The target is a histidine phosphatase family protein from Desulfobulbales.

Target sequence: MKQLLICRHAKSSWKDPKLADIDRPLNKRGKRDAPIMGERLGQSGMVPDLIICSPAKRARKTASGLCRGMQMCSDVIKIKKAIYDTTINGLLDVISRTSNRYQRLLLVGHNNELTDLVNLLAPVNIYNVPTCGIVGFQLNLDSWEKVSQVPPGAEFLFFDYPKKQHDGR

Starting binder sequence: SEEELLKIIAKLINIIDQAILKLKHQIGDKEKAQKQIDYIKRLLKELEKLLKKINSPSAIYHRVFFPILKKQLKRVIKEAKKQ

Modelled complex:
């Protein structure tokens, strides 16, 4: 059974306007949040066996932070250029080309395409995936190449994000 | 046939998806952006018309995708107005 986890990169810095967008780093909050969210994935038993990640610095640093929180080697991170500056169909295409030896895939990318993909996969009505937010789905698939047949029938598993455990404060 | 119609709808969705991405790179040129917006609106109108011809569970994916495309266009238009 295939599972798909979708993560928006952690909070980035706008301090240096001279940087190209692809080179913008995480800010202090983003550097803190990524390993926290990685720890939560590890504790919940939702550790991916593959992370596919945008080449943008903020996405790569989010992926590595998640790995540190899960106490994993970063070898599971594969950079996919097509996740940066893309469409929903572009994201589905990247997912569809994933080797079937991987059962739990984590995609690290950008809004608004990620929020739109989440709402295409299932009728969850998530208005916005916040930075470092993670949405998990169970897919009834034997092959990633059939991922475009899933929407809107993905089974929602969870939606977690850095501030979630601060309800009532 | 319904199968042929669904293939046309899927192609049109992909064309619109790509056209919206192209618009995002054109928002700094108001004349080009407006032409692209008008083009996408025409395609969305055609998509809506085609979707009304199908009342089958096999079109559920396409019916969910349609409002997402409209929302995507609305967001890009709003961004273009900030230019």

All structures here are computed models of the binder with its target, and all binding outcomes are predicted from them rather than measured.

## Candidate 1: N14T

N14T leaves predicted binding about the same. On binder helix 1, N14 only grazes target N89, and threonine does likewise. Exchanging one small polar side chain for another appears to matter little at this peripheral position. The starting design remains the running best.

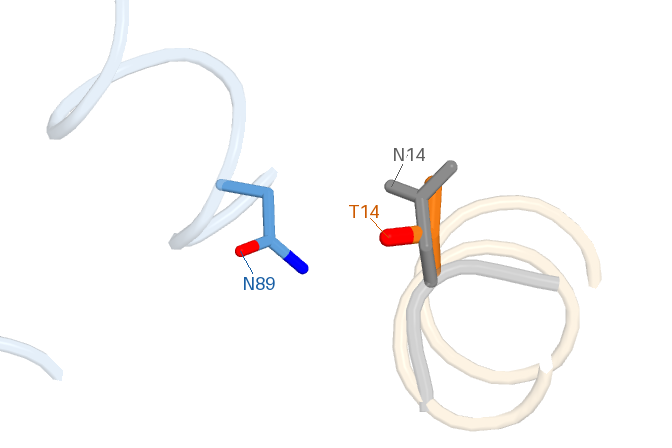
N14T beside target N89, with the old side chain in gray, the new one in orange and the target in blue. Only one of the repeated predictions is pictured each time, with dashes for its possible hydrogen bonds; the text goes by what most predictions agree on, which may be fewer bonds.

## Candidate 2: I68R

I68R is predicted to impair binding severely. I68, on binder helix 3, rests against target D116 and L120, whereas the arginine variant cannot be placed reliably on the target. Although arginine could in principle pair with the aspartate, its long, charged side chain probably suits the leucine surface poorly. I68 stays.

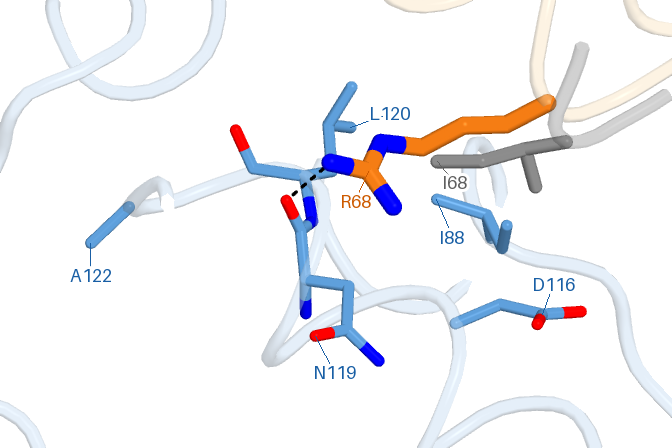
I68R with target I88, D116, N119, L120 and A122.

## Candidate 3: L21V

With L21V, the design is much less likely to bind, by the model. L21 on binder helix 1 lies across the target loop residues D85, T86 and T87, but valine reaches only T87. Both side chains are hydrophobic, so the loss likely reflects reach and shape. The change is dropped.

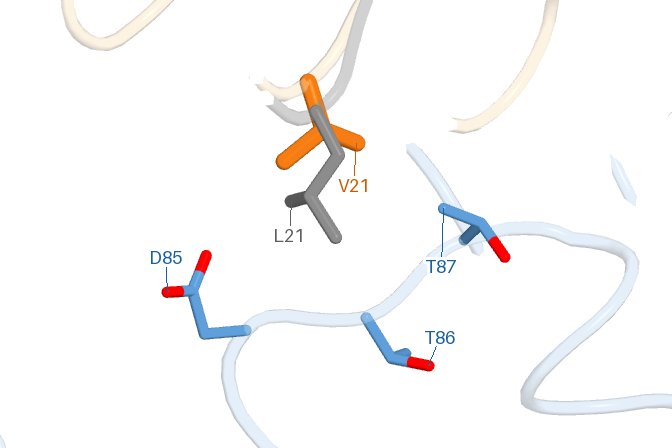
L21V beside target D85, T86 and T87.

## Candidate 4: P67K

P67K is predicted to improve binding. Neither residue at this helix 3 position contacts the target consistently. Elsewhere, binder N14 gains a hydrogen bond to target N89, while packing is lost between binder D17 and target N89, and between binder I60 and V64 and target P152.

These shifts do not clearly explain the gain. Proline lacks the backbone NH used in helical hydrogen bonds, so replacing it may steady the helix. P67K is carried forward.

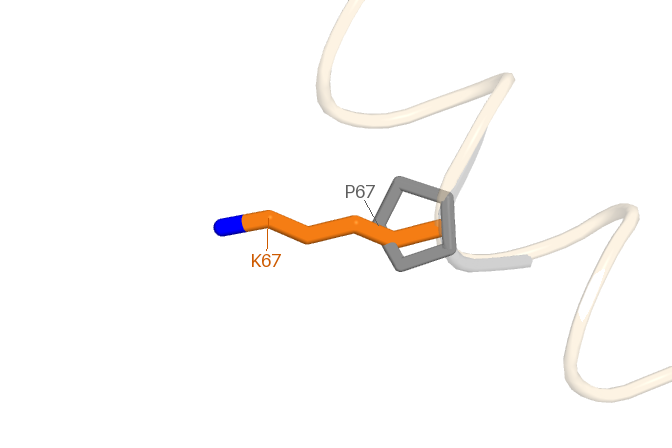
P67K, with no target residue near enough to be drawn.

## Candidate 5: D17E/Q34K/I40V

By the model, D17E/Q34K/I40V is more likely to bind than the running best. On binder helix 1, D17 touches target T87 and hydrogen-bonds to it and to the N89 backbone. E17 gives up the T87 bond but lies along target T87, I88 and N89, bonding to the I88 and N89 backbone and the N89 side chain. Binder Y61 also gains contact with target P152, and binder N14 loses its bond to target N89.

Positions 34 and 40, on helix 2, make no lasting target contact before or after. Glutamate's extra reach is therefore a plausible cause, although no change is tested alone. All three join P67K in the running best.

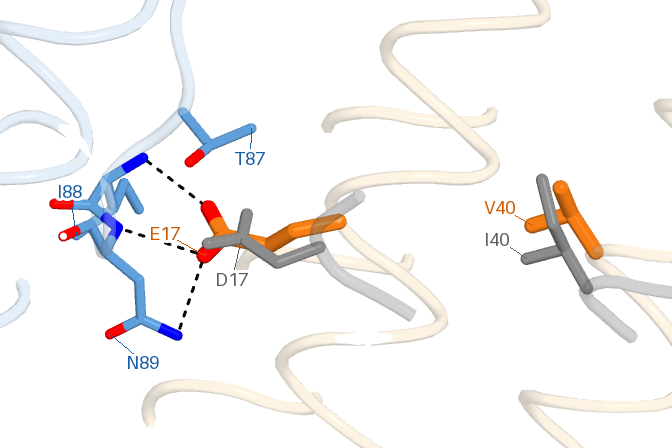
D17E and I40V, with target T87, I88 and N89.

## Candidate 6: K24L

Predicted binding is essentially unchanged by K24L. The salt bridge from K24 on binder helix 1 to target E113 disappears, and leucine finds no regular partner. Binder I60 and V64 replace Y61 against target P152, and binder Q72 adds packing with target D116. The bridge seems dispensable, or offset by these shifts. The running best keeps K24.

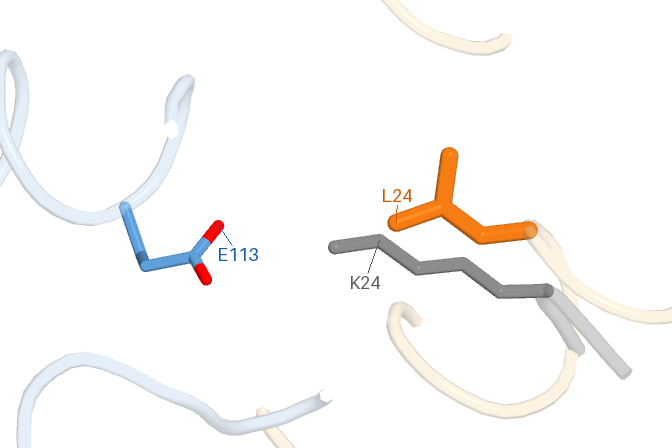
K24L beside target E113.

## Candidate 7: E17W

E17W makes binding far less likely in the model, which finds no dependable arrangement for the complex. Tryptophan is bulky and cannot reproduce the hydrogen bonds that glutamate accepts from the backbone of target I88 and N89. Either feature could disrupt the fit against this loop. E17 is retained.

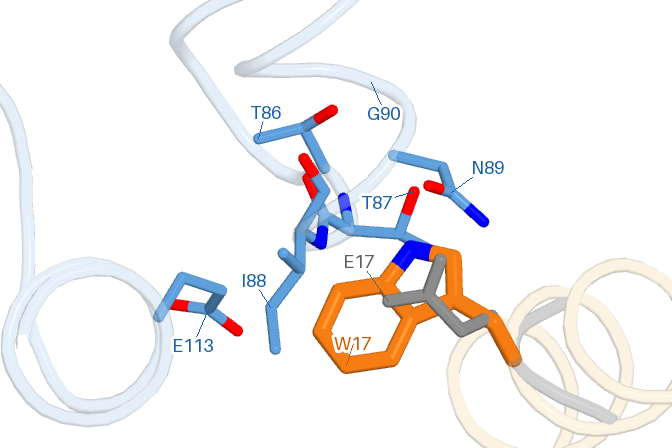
E17W laid onto the earlier design's pose, with target T86 through G90 and E113.

## Candidate 8: L21Y/Q72L/R75N

L21Y/Q72L/R75N is predicted to impair binding sharply. Binder Y21 hydrogen-bonds to target D85 and touches D85 and T87, but lacks leucine's contact with T86. On helix 3, L72 merely brushes target D116, to which Q72 forms a hydrogen bond. N75 loses arginine's salt bridge to target D116 and its contact with N112, although binder K71 now pairs with that aspartate.

Poorer loop fit and lost polar contacts may both contribute, and their effects cannot be separated. None of the changes is kept.

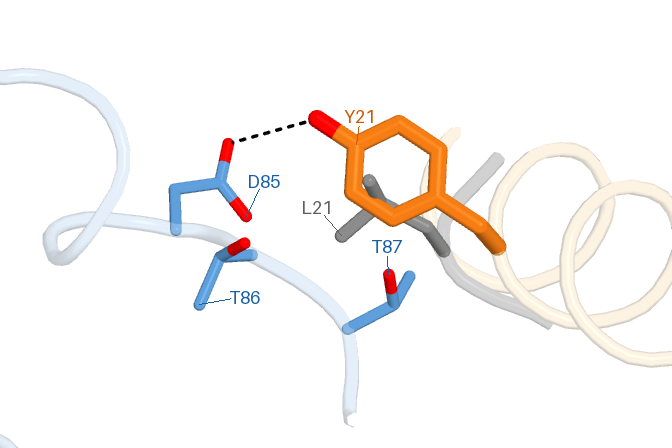
L21Y beside target D85, T86 and T87.

## Candidate 9: E17L/F65V/I68V

The model makes E17L/F65V/I68V much less likely to bind and yields no trustworthy placement. Leucine at binder position 17 has no side-chain group for hydrogen bonding to the target loop. On helix 3, the valines shorten F65, which covers target I88, N89 and L120, and I68, which meets target D116 and L120. Polar and hydrophobic contacts probably suffer together, and the running best stands.

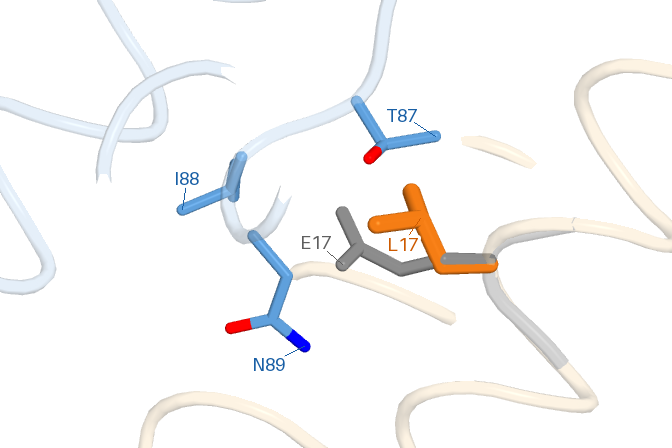
E17L laid onto the earlier design's pose, with target T87, I88 and N89.

## Candidate 10: R75A

R75A has little effect on predicted binding. Alanine gives up the contact with target N112 and the salt bridge to target D116, but binder K71, one helical turn away, forms its own bridge to D116. This replacement may explain the tolerance. The running best retains R75.

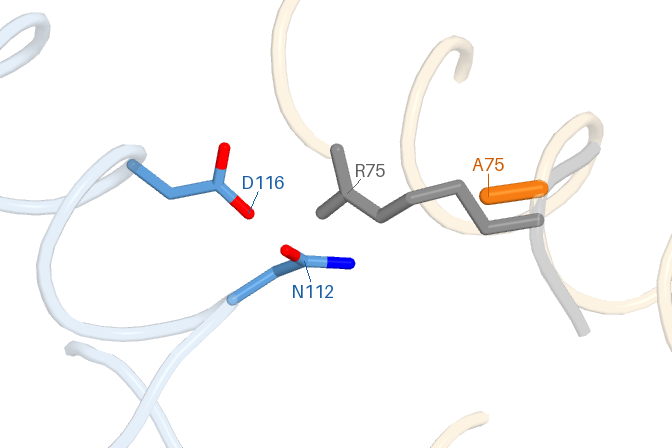
R75A beside target N112 and D116.

## Candidate 11: E17Q/L21V/R75H

A large loss of predicted binding follows E17Q/L21V/R75H. Binder Q17 keeps the backbone bonds to target I88 and N89, but bonds to T87 in place of the N89 side chain. V21 only skims target T86 and T87. H75 hydrogen-bonds to target N112, while binder K71 takes over the bridge to target D116.

Because L21V alone is very damaging in candidate 3, it may account for much of this result. The set is discarded.

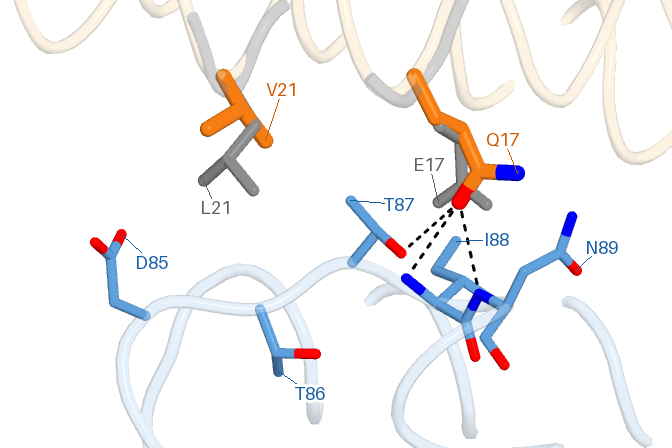
E17Q and L21V along target D85 through N89.

## Candidate 12: E17Q/Y61I/F65V

E17Q/Y61I/F65V is predicted to impair binding greatly. Binder Q17 bonds to target T87 and the N89 backbone but no longer engages I88, and binder L21 loses target T86. On helix 3, Y61 lies against target L120, V150 and P152, whereas I61 meets L120 and P151. V65 loses target I88 and N89 and scarcely reaches L120.

Removing both aromatic rings likely thins the hydrophobic interface as the loop contacts loosen. The running best is unchanged.

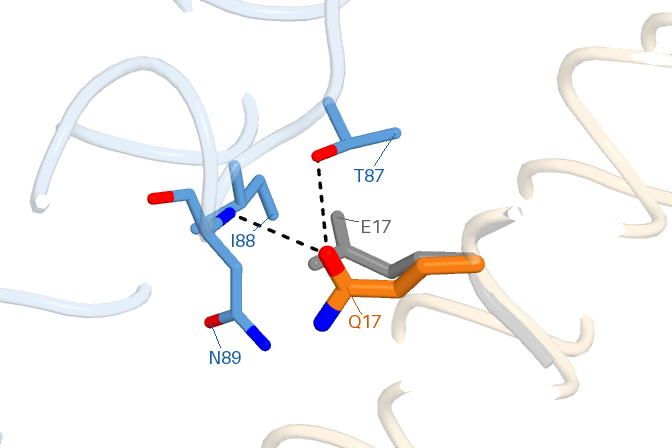
E17Q beside target T87, I88 and N89.

## Candidate 13: Y61F/F65D/R75Q

With Y61F/F65D/R75Q, modeled binding becomes far less likely, and no reliable bound structure emerges. Y61F preserves a ring, and candidate 10 suggests that binder R75 can be spared. Suspicion thus falls on F65D, which would put a charge beside hydrophobic target I88 and L120, though this change is not isolated. All three are dropped.

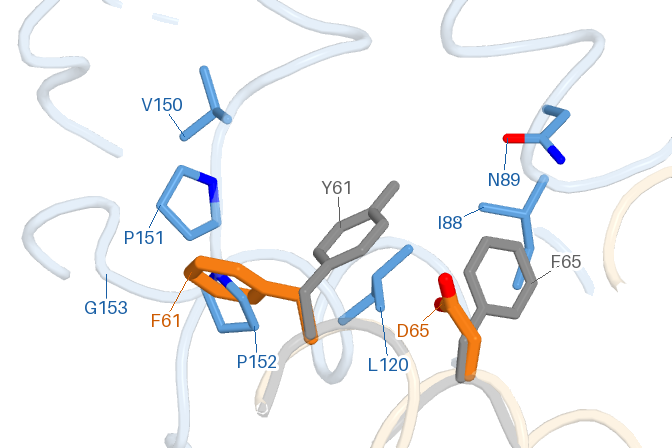
Y61F and F65D laid onto the earlier design's pose, with target I88, N89, L120 and V150 through G153.

## Candidate 14: I13G/Y61A/F65L

I13G/Y61A/F65L is less likely to bind, by the model. Binder G13 loses isoleucine's faint contact with target N89, A61 touches only target P151, and L65 just grazes target L120. Binder E17 also loses its packing and side-chain hydrogen bond with target N89, and the bridge from binder K24 to target E113 breaks.

Smaller side chains on helix 3 and a flexible glycine in helix 1 could each loosen the fit. None is carried forward.

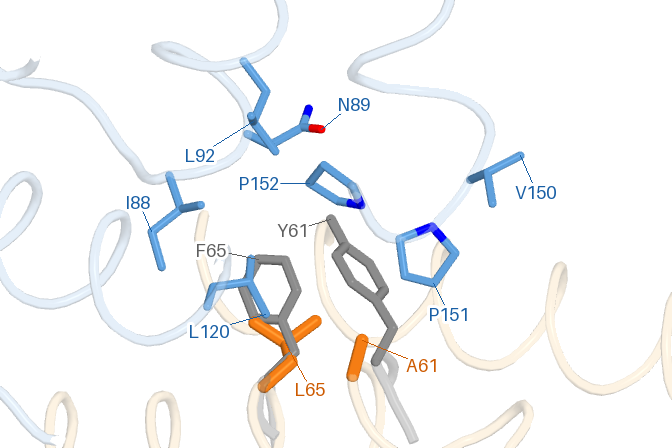
Y61A and F65L with target I88, N89, L92, L120 and V150 through P152.

## Candidate 15: E17S/Q18T/R75N

Predicted binding falls steeply with E17S/Q18T/R75N. Binder S17 touches only target T87 and makes none of glutamate's hydrogen bonds. Neighboring position 18 brushes T87 both before and after, and N75 retains just a glancing contact with target N112, without the D116 bridge.

A new bond from binder N14 to target N89 does not make up the difference. Serine's short reach is the likeliest cause, though it is not tested alone. The running best stands.

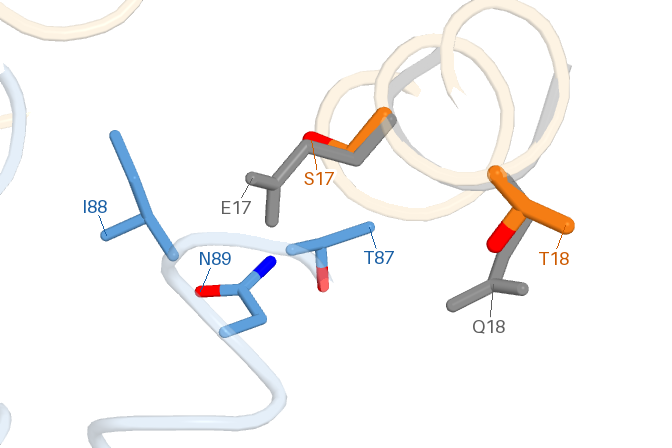
E17S and Q18T beside target T87, I88 and N89.

## Candidate 16: E17D/Y61R/F65A

E17D/Y61R/F65A is predicted to impair binding heavily. Binder D17 still touches target T87 and bonds to N89, but loses I88. R61 exchanges tyrosine's contacts for packing against target P151 and a bond to the S148 backbone, while A65 hardly reaches target L120.

Aspartate at position 17 is also present in the starting design, so the lost aromatic packing may matter more. The changes are not kept.

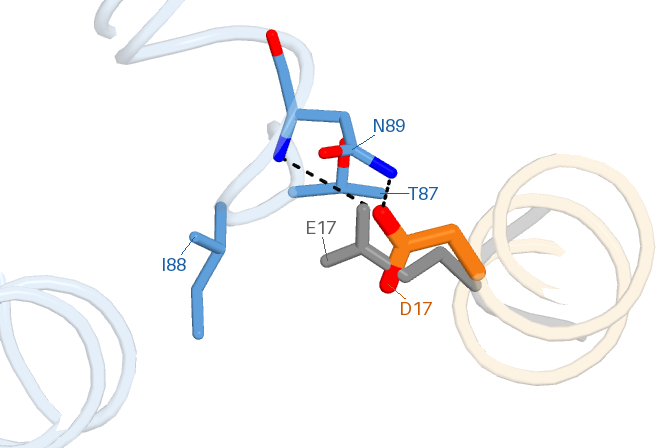
E17D beside target T87, I88 and N89.

## Candidate 17: F65V

F65V makes the design less likely to bind, by the model. Valine holds on to target L120 but not I88 or N89. Binder I68 picks up target I88 as binder E17 loses its packing there, and binder I60 replaces Y61 at target P152. These adjustments apparently cannot substitute for a ring that spans two target helices. F65 stays.

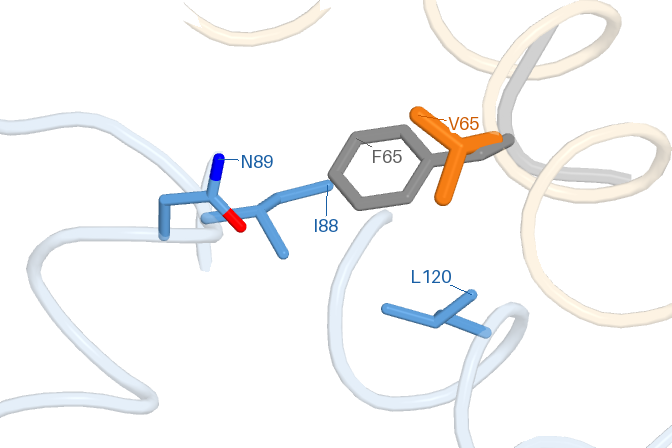
F65V beside target I88, N89 and L120.

## Final design and target preferences

The overall best is candidate 5, which carries D17E/Q34K/I40V/P67K. Its interface is modeled with confidence, and it is predicted to be far more likely to bind than the starting design.

Final binder sequence: SEEELLKIIAKLINIIEQAILKLKHQIGDKEKAKKQIDYVKRLLKELEKLLKKINSPSAIYHRVFFKILKKQLKRVIKEAKKQ

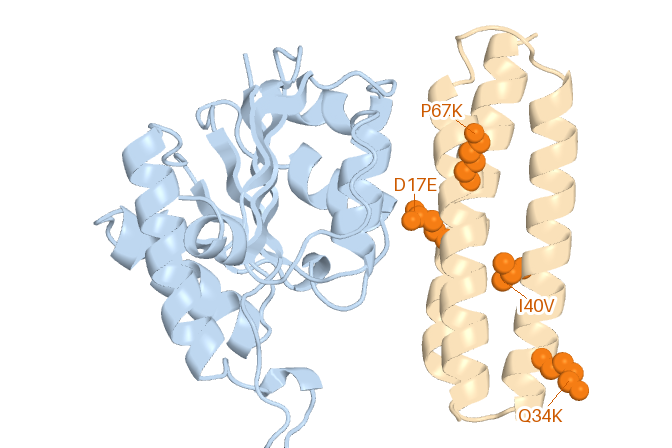
The final complex, with the target in pale blue, the binder in pale orange and side chains that differ from the start as orange spheres.

On binder helix 1, the predictions favor a close fit to target D85 through N89. Glutamate at position 17 supplies hydrogen bonds to the target backbone, leucine at 21 covers target D85 through T87, and H25, which is never varied, bonds to target D85.

On helix 3, they favor large hydrophobic side chains around target L120: phenylalanine at 65, isoleucine at 68 and, on evidence from combined changes only, tyrosine at 61. Lysine is preferred to proline at 67. Binder Q72 and R75 provide polar partners for target D116, although R75, like K24, can be replaced individually at little predicted cost.

The predictions argue against tryptophan at 17, valine at 21 or 65, and arginine at 68. Combined changes also caution against serine or leucine at 17, tyrosine at 21, and a small or charged residue at 65.